# Nanobody substitutions against a DUF4228 domain-containing protein

The starting design was a 119-residue nanobody (VHH) modelled against a DUF4228 domain-containing protein from flowering plants (Mesangiospermae). Every structure here was computed, and every binding outcome is a prediction from a modelled interface, not a measurement.

Target sequence: MGGCISSRSSSTFNNIRVVHLNGYVEDFDYPFSVSQVTCNPNKYFLCTPAQLLSTCSMPLRADTQLQPGQVYFMLPYSTLQADVSQLDLVALARKLTAIAKTSRCKANFWLH

Starting nanobody: QVQLQESGGGLVQSGGSLRLSCAASRNIDDMLRMGWYRQAPGNQRELVASIGYLGDIDYVDSVKGRFTISRDIAENTVYLQMNSLNPEDTAVYYCKGTDIVGGSLVSYWGKGTQVTVSS

Predicted structure:
């Protein structure tokens, strides 16, 4: 429970959006750090879509401050296994980005 | 636990054609990516062609214009049409699928099918 913060909705603040590998989406209305939103940092890491597409500098450091309006991916470390190709990671990034964009439309699913 | 089974390999003369099939044991319409790899004796396994769930396709340069990847969602099958074959295409061809299962990224491989191109 410690270090895990439930997502909240706010109409007056650009949200930080975290997309999980299973498609679950969390929104945060405060600029929390990576460590504050990462429930199980031994099993999961956070990165940006750009980092995943370029395969550079993953994962984000625990003290990194998340940026409002930015999408982040919460991924298990198994994502970095050698059997996972760059094409697989590009396809994954596209799928998770599409989920993030769909979930931003009025948030009708979350309230109803 | 997806099972992938390749078929359609064999011996063919240079300039000939073959069509490989990869039958999956379940629905492939939401599979993250499927593709064909090949391995010649003494070489590393290399990408030949792949297709993503949005229909985006990638080919290795040496097969562009000669090979075509496609899929039939109704039959849960991915195909590789190979035209203008040459002896350098001789290899074992493997089907690969990559998907998200239980919050993890998982890869599946078939057993492979031999393609031999005689000069």
């Amino acid at each position: 429970m410690g270090g895990c913060i439930s997502s909240r909705s706010s109409s007056t603040f650009n949200n930080i959006r975290v997309v999980h590998l299973n498609g679950y989406v969390e929104d945060f209305d405060y600029p929390f750090s990576v460590s504050q939103v990462t429930c199980n940092p031994n099993k999961y890491f956070l990165c940006t879509p750009a980092q995943l597409l370029s395969t550079c500098s993953m994962p984000l450091r625990a003290d990194t401050q998340l940026q409002p309006g930015q999408v982040y991916f919460m991924l298990p470390y198994s994502t970095l296994q050698a059997d996972v190709s760059q094409l697989d990671l590009v396809a994954l990034a596209r799928k998770l980005t599409a989920i993030a964009k769909t979930s931003r439309c009025k948030a009708n699913f979350w309230l109803h | 636990q997806v099972q992938l089974q390749e078929s359609g390999g064999g011996l063919v003369q240079s300039g000939g054609s073959l069509r490989l099939s990869c039958a999956a044991s379940r629905n492939i319409d939401d599979m993250l990516r499927m593709g064909w790899y090949r391995q010649a004796p003494g070489n590393q396994r290399e990408l030949v062609a792949s297709i993503g769930y949005l229909g985006d396709i990638d080919y290795v340069d040496s097969v562009k214009g000669r090979f075509t990847i496609s899929r039939d969602i109704a039959e849960n099958t991915v195909y590789l049409q190979m035209n203008s074959l040459n002896p350098e295409d001789t290899a074992v061809y493997y089907c690969k699928g990559t998907d998200i299962v239980g919050g993890s990224l998982v890869s599946y491989w078939g057993k492979g099918t031999q393609v031999t191109v005689s000069s």

Residues are numbered sequentially along each chain, not by an antibody scheme. The nanobody lay along the target's helix from L87 to K95 and the loop preceding it. CDR1 and CDR2 faced the helix, while CDR3 reached the target's D83, V84, D88, L92 and L21. Framework residues L47 and W109 met the target's L87 and D83, respectively.

Each step applied substitutions to the template, meaning the best design so far.

## 1. D56→N

Predicted affinity after D56→N stood level with the template's. In CDR2, the neutral amide gave up aspartate's salt bridge and only grazed the target's R94, while the binder's R33 gained a bridge to the target's D88. The two changes may have offset each other. The template stayed.

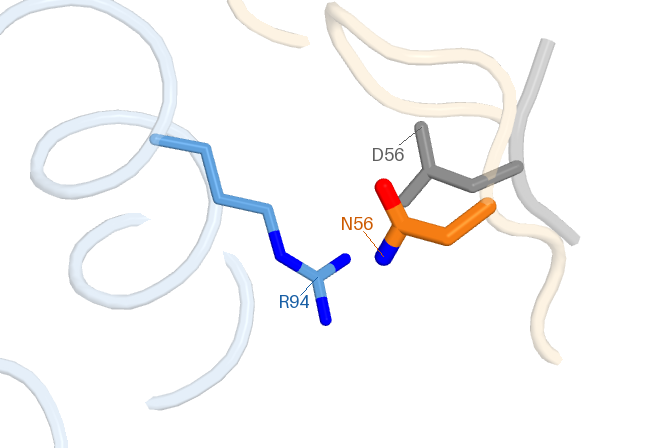
D56→N beside the target's R94, with the old side chain gray, the new one orange and target residues blue. Here and below, any dashes link polar atoms that lie close in one sampled model; the discussion ignores those that don't recur across predictions.

## 2. K96→E

With K96→E, the binder was predicted to rank far below the template. This CDR3 lysine had hydrogen-bonded to the backbone of the target's D83 and formed a salt bridge with D88. The variant could not be placed reliably, plausibly because glutamate brought negative charge to an already acidic patch. Lysine was kept.

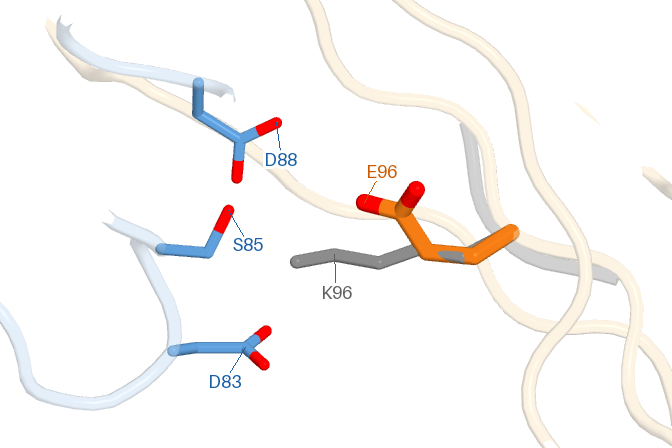
K96→E laid onto the earlier design's pose, near the target's D83, S85 and D88.

## 3. L32→T + L105→I

The L32→T + L105→I variant was predicted to be a much weaker binder than the template, and was dropped. L32 in CDR1 had rested against the target's A91, L92 and K95, and L105 in CDR3 against V84. No dependable binding geometry emerged. Both replacements branch close to the backbone and may have fitted these surfaces poorly, but neither could be blamed individually.

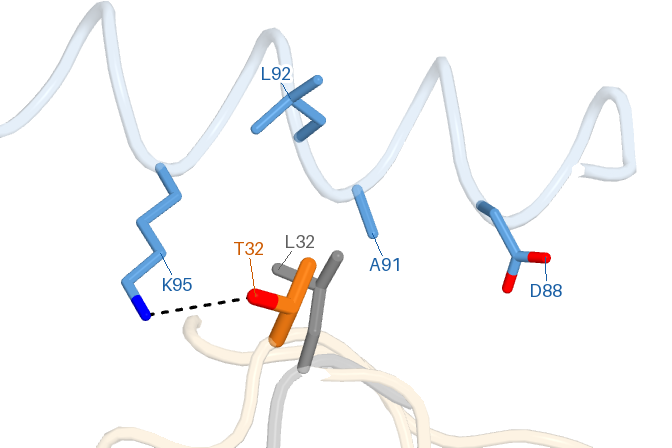
L32→T with the target's D88, A91, L92 and K95.

## 4. S50→D

Set against the template, the S50→D variant was expected to bind about equally. Serine and aspartate alike only brushed the target's L87, suggesting that this CDR2 position was peripheral. Elsewhere, the binder's R33 picked up the target's A91 and its L32 lost K95. The substitution was not kept.

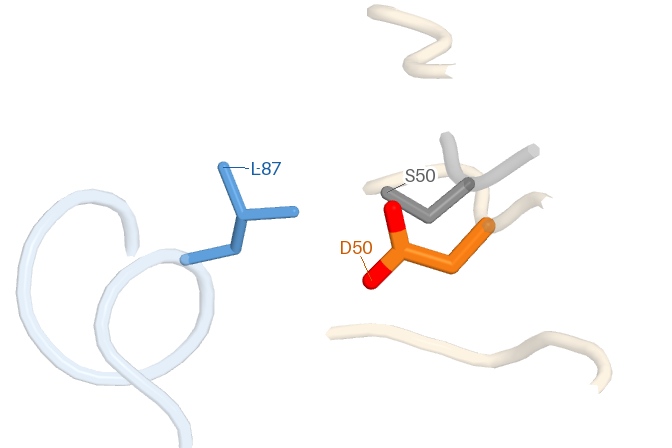
S50→D next to the target's L87.

## 5. D56→I

The predicted outcome of D56→I for target engagement was an improvement. Isoleucine surrendered the salt bridge and made only glancing contact with the target's R94, but the binder's Y53 now leaned on that arginine. The binder's R33 also gained a hydrogen bond to the target's S85 and a salt bridge to D88.

That bridge had appeared in step 1 without benefit, so the gain may have come from the wider resettling of neighbours. This variant became the template.

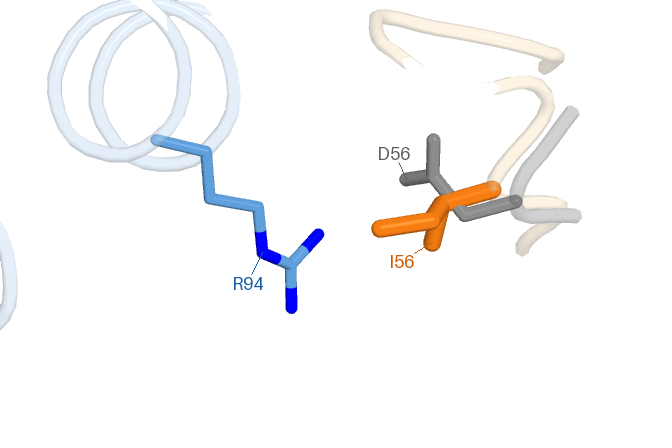
D56→I beside the target's R94.

## 6. Y53→F + D58→E

The bottom line on Y53→F + D58→E was that predicted binding was essentially unaffected. In CDR2, phenylalanine covered the target's R94, K95 and A98 as tyrosine had, and glutamate lay against L87 as aspartate had. The ring seemed to matter more than its hydroxyl. Neither substitution was carried forward.

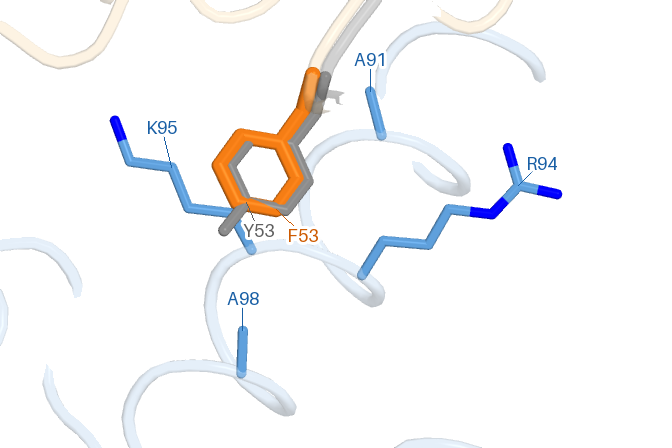
Y53→F among the target's A91, R94, K95 and A98.

## 7. L32→N

Predicted affinity after L32→N stood below the template's. Asparagine stayed against the target's A91 and L92 and added hydrogen bonds to the backbone of D88 and L92, but no longer packed against K95. Those bonds apparently did not repay the cost of putting an amide on a nonpolar helix face. Leucine stayed.

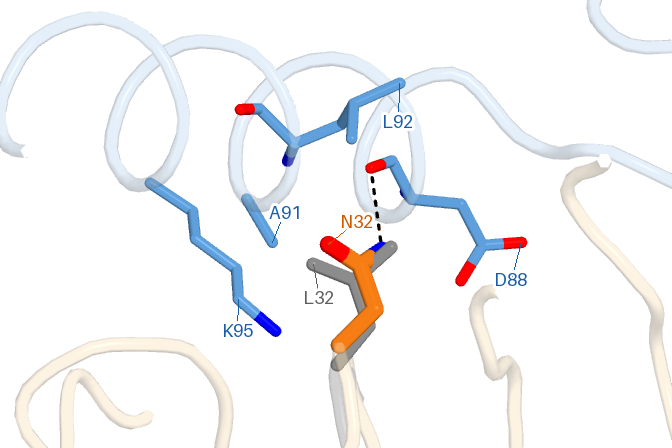
L32→N against the target's D88, A91, L92 and K95.

## 8. S104→G + L105→S

With S104→G + L105→S, the binder likely ranked far below the template. In CDR3, S104 had only skimmed the target's L21, P76 and S78, whereas L105 had packed against V84. The model found no trustworthy placement for the variant, which was discarded. As in step 3, losing L105 was a plausible cause, although glycine could also have loosened the loop.

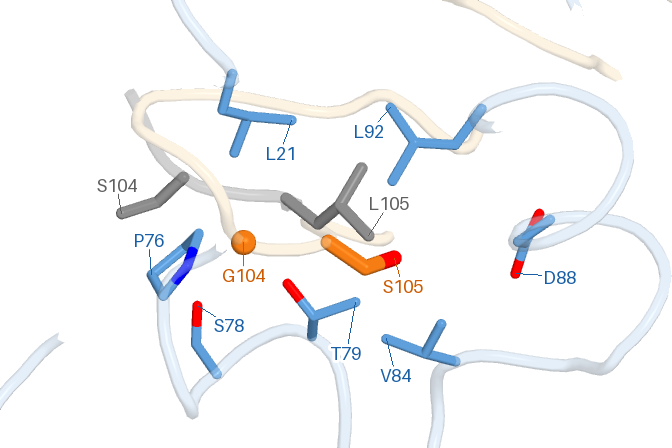
S104→G + L105→S laid onto the earlier design's pose, near the target's L21, P76, S78 and V84.

## 9. L54→D + T98→V

The L54→D + T98→V variant was predicted to be a stronger binder than the template, and replaced it. L54 in CDR2 had made no lasting target contact, whereas aspartate formed a salt bridge with R94. In CDR3, valine kept threonine's packing against the target's D88 without the hydrogen bond. The binder's Y53 traded packing on R94 for a hydrogen bond to the backbone of K95.

The new charge pair was an appealing explanation, but the two substitutions were not separated.

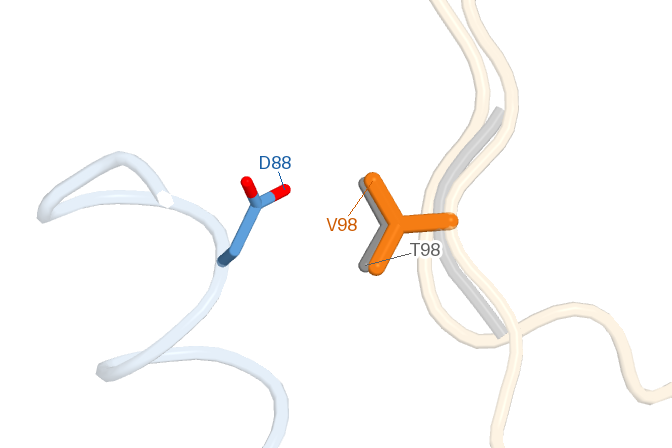
T98→V beside the target's D88.

## 10. G103→D + S104→E

Compared with the template, the G103→D + S104→E variant was expected to bind more tightly. Both CDR3 positions had previously made only faint contact around the target's L21 and P76. D103 now packed against and hydrogen-bonded to the target's strand residue Y44, while E104 formed a salt bridge with K43 and a hydrogen bond with S78. The added side-chain reach probably extended the interface. Both substitutions entered the template.

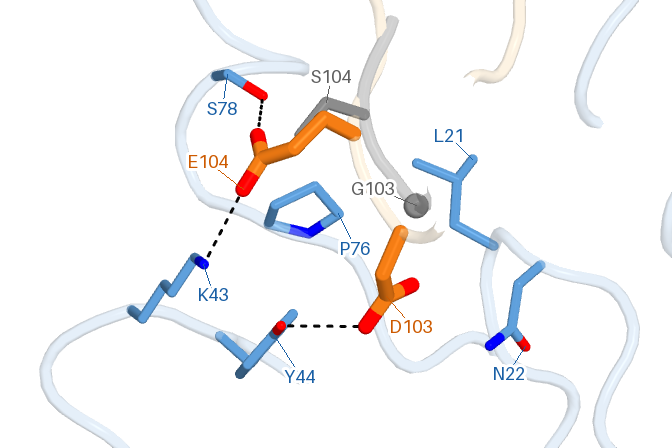
G103→D + S104→E near the target's L21, K43, Y44, P76 and S78.

## 11. R33→Y + I56→Q

The predicted outcome of R33→Y + I56→Q was no real change in engagement. In CDR1, tyrosine kept arginine's packing against the target's L87, D88 and A91, with a hydrogen bond to D88 replacing the salt bridge. Glutamine rested on the target's R94, as isoleucine had by then.

The binder's L47 gained contact with L87 as D58 lost it, and Y53 and K96 lost their hydrogen bonds to the target backbone. Positive charge at position 33 seemed dispensable. The template stayed.

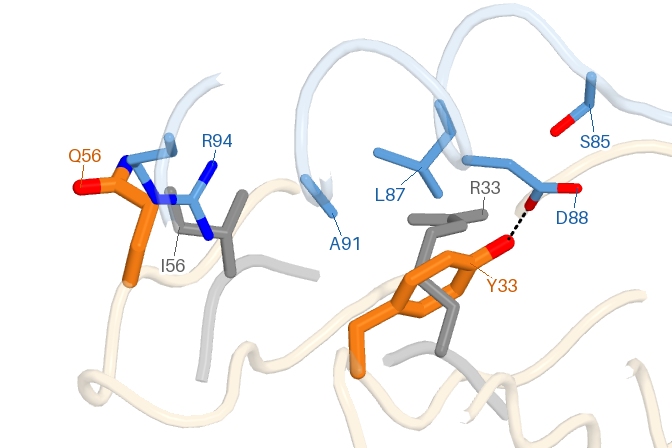
R33→Y + I56→Q with the target's S85, L87, D88, A91 and R94.

## 12. D103→A

For D103→A, the bottom line was about the same predicted binding. Alanine lost the hydrogen bond to the target's Y44 but still packed against it, and the binder's I100 gained contact with K95. This suggested that the gain in step 10 owed more to E104, or to simple packing at position 103, than to that bond. Aspartate was retained.

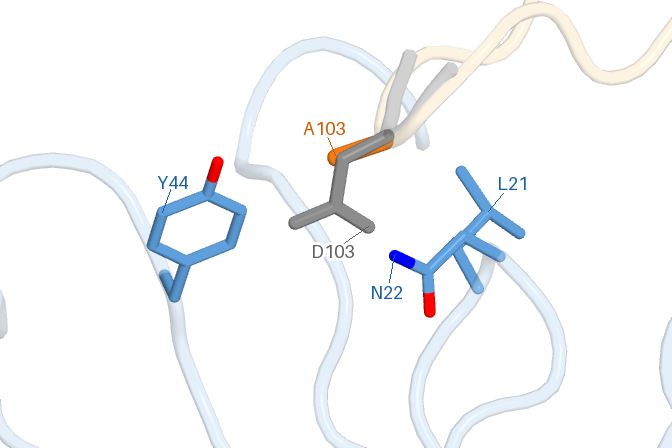
D103→A near the target's L21, N22 and Y44.

## 13. D30→G + D103→S

Predicted affinity after D30→G + D103→S stood level with the template's. D30 in CDR1 had hydrogen-bonded through its backbone to the target's K95, which glycine scarcely reached. Serine, like alanine, packed against the target's Y44 without a hydrogen bond, and the binder's L105 lost contact with T79. Neither aspartate appeared essential, and the template was unchanged.

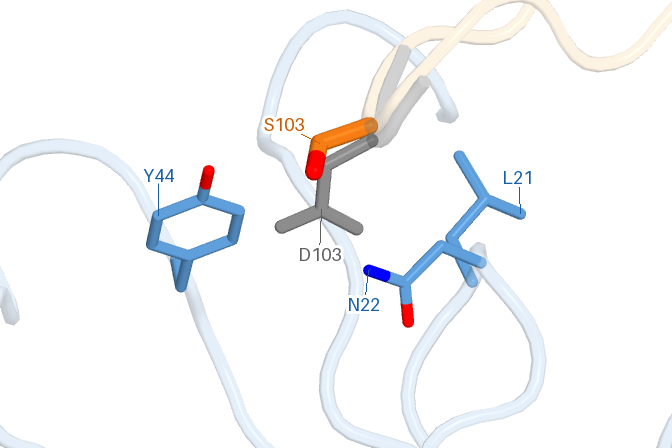
D103→S near the target's L21, N22 and Y44.

## 14. L32→K + R33→T

With L32→K + R33→T, the binder was predicted to rank far below the template. Lysine abandoned leucine's packing on the target's A91 and L92 and lay against the like-charged K95. Threonine hydrogen-bonded to the target's D88 but lacked arginine's salt bridge and broad packing. The binder's L47 gained L87, and S107 lost a hydrogen bond to D83.

Charge repulsion and lost nonpolar contact at position 32 were plausible causes. The pair was dropped.

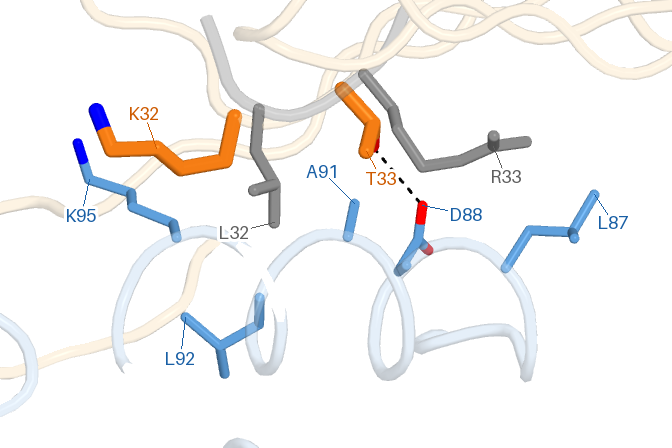
L32→K + R33→T along the target's L87, D88, A91, L92 and K95.

## 15. R33→F + D54→N

The R33→F + D54→N variant was predicted to be much weaker than the template, and was set aside. Phenylalanine hardly met the target's L87 and D88 and, unlike tyrosine, could offer D88 no hydrogen bond. Asparagine lost the salt bridge to the target's R94. The binder's Y53 and S107 also lost their hydrogen bonds to K95 and D83, respectively. Either substitution, or both, could have caused the drop.

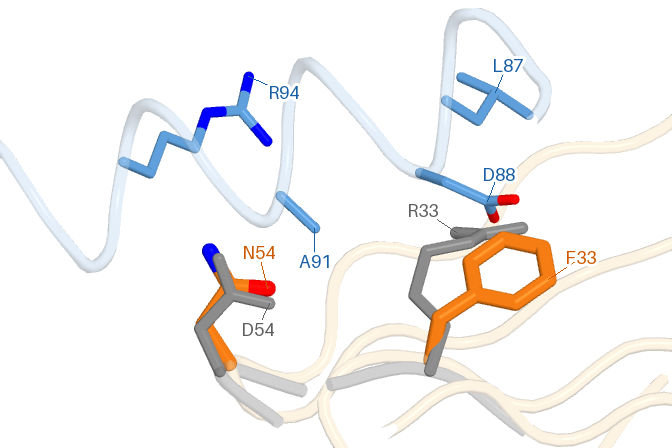
R33→F + D54→N with the target's L87, D88, A91 and R94.

## 16. R33→T

Against the template, the R33→T variant was expected to bind more tightly, and it was kept. Threonine hydrogen-bonded to and packed against the target's D88, giving up the salt bridge and the contacts with L87 and A91. In CDR3, V98 gained the target's V84 and S107 settled against D83, hydrogen-bonding to its backbone, while L105 left T79 and V84.

A compact donor may have let CDR3 seat differently while still satisfying D88. The result also pointed to L32→K as the damaging substitution in step 14.

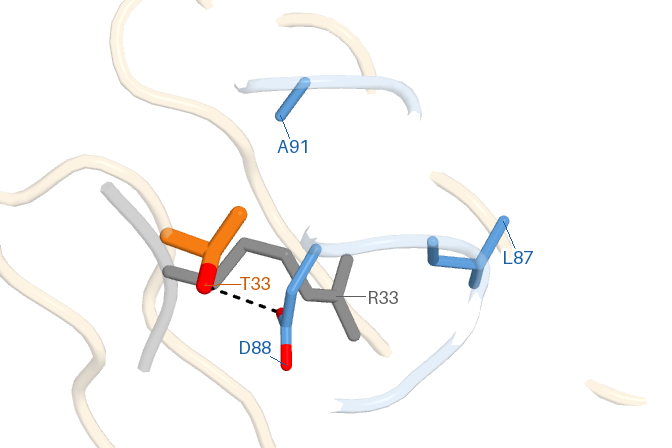
R33→T beside the target's L87, D88 and A91.

## The final design and what the target wants

The best design came from step 16 and carried R33→T, L54→D, D56→I, T98→V, G103→D and S104→E. It was predicted to bind far better than the start, with a confidently modelled interface.

Final nanobody: QVQLQESGGGLVQSGGSLRLSCAASRNIDDMLTMGWYRQAPGNQRELVASIGYDGIIDYVDSVKGRFTISRDIAENTVYLQMNSLNPEDTAVYYCKGVDIVGDELVSYWGKGTQVTVSS

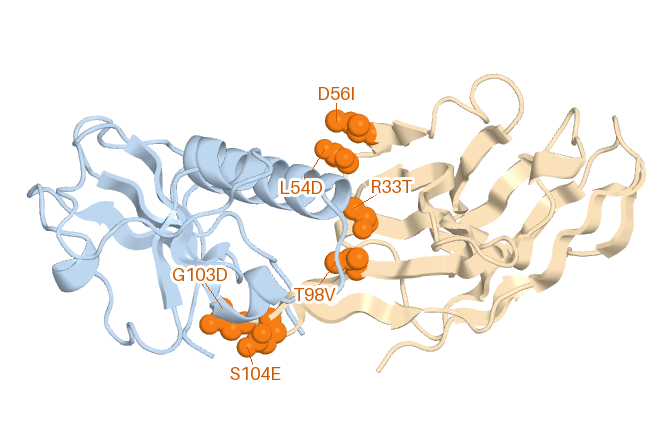
The final complex, with the target pale blue, the binder pale orange and side chains that differ from the start as orange spheres.

The predictions favored a mix of nonpolar packing and matched polar groups along the target's helix and the adjoining loop. The acidic D83 and D88 were served by lysine at binder position 96 and a hydrogen-bond donor at 33, best of all threonine. The face formed by the target's A91, L92 and K95 suited leucine at 32. Around the target's R94 and K95, the favored arrangement was an aromatic ring at 53, aspartate at 54 and isoleucine at 56.

In CDR3, the favored designs had valine at 98, glutamate at 104 near the target's S78 and K43, and leucine at 105, though none of these was tested alone. Position 103 accepted aspartate, alanine or serine against the target's Y44.

The predictions argued against an acid at 96 and a polar or positive side chain at 32. Less certainly, they also disfavored replacing L105, or removing the donor at 33 together with the charge at 54.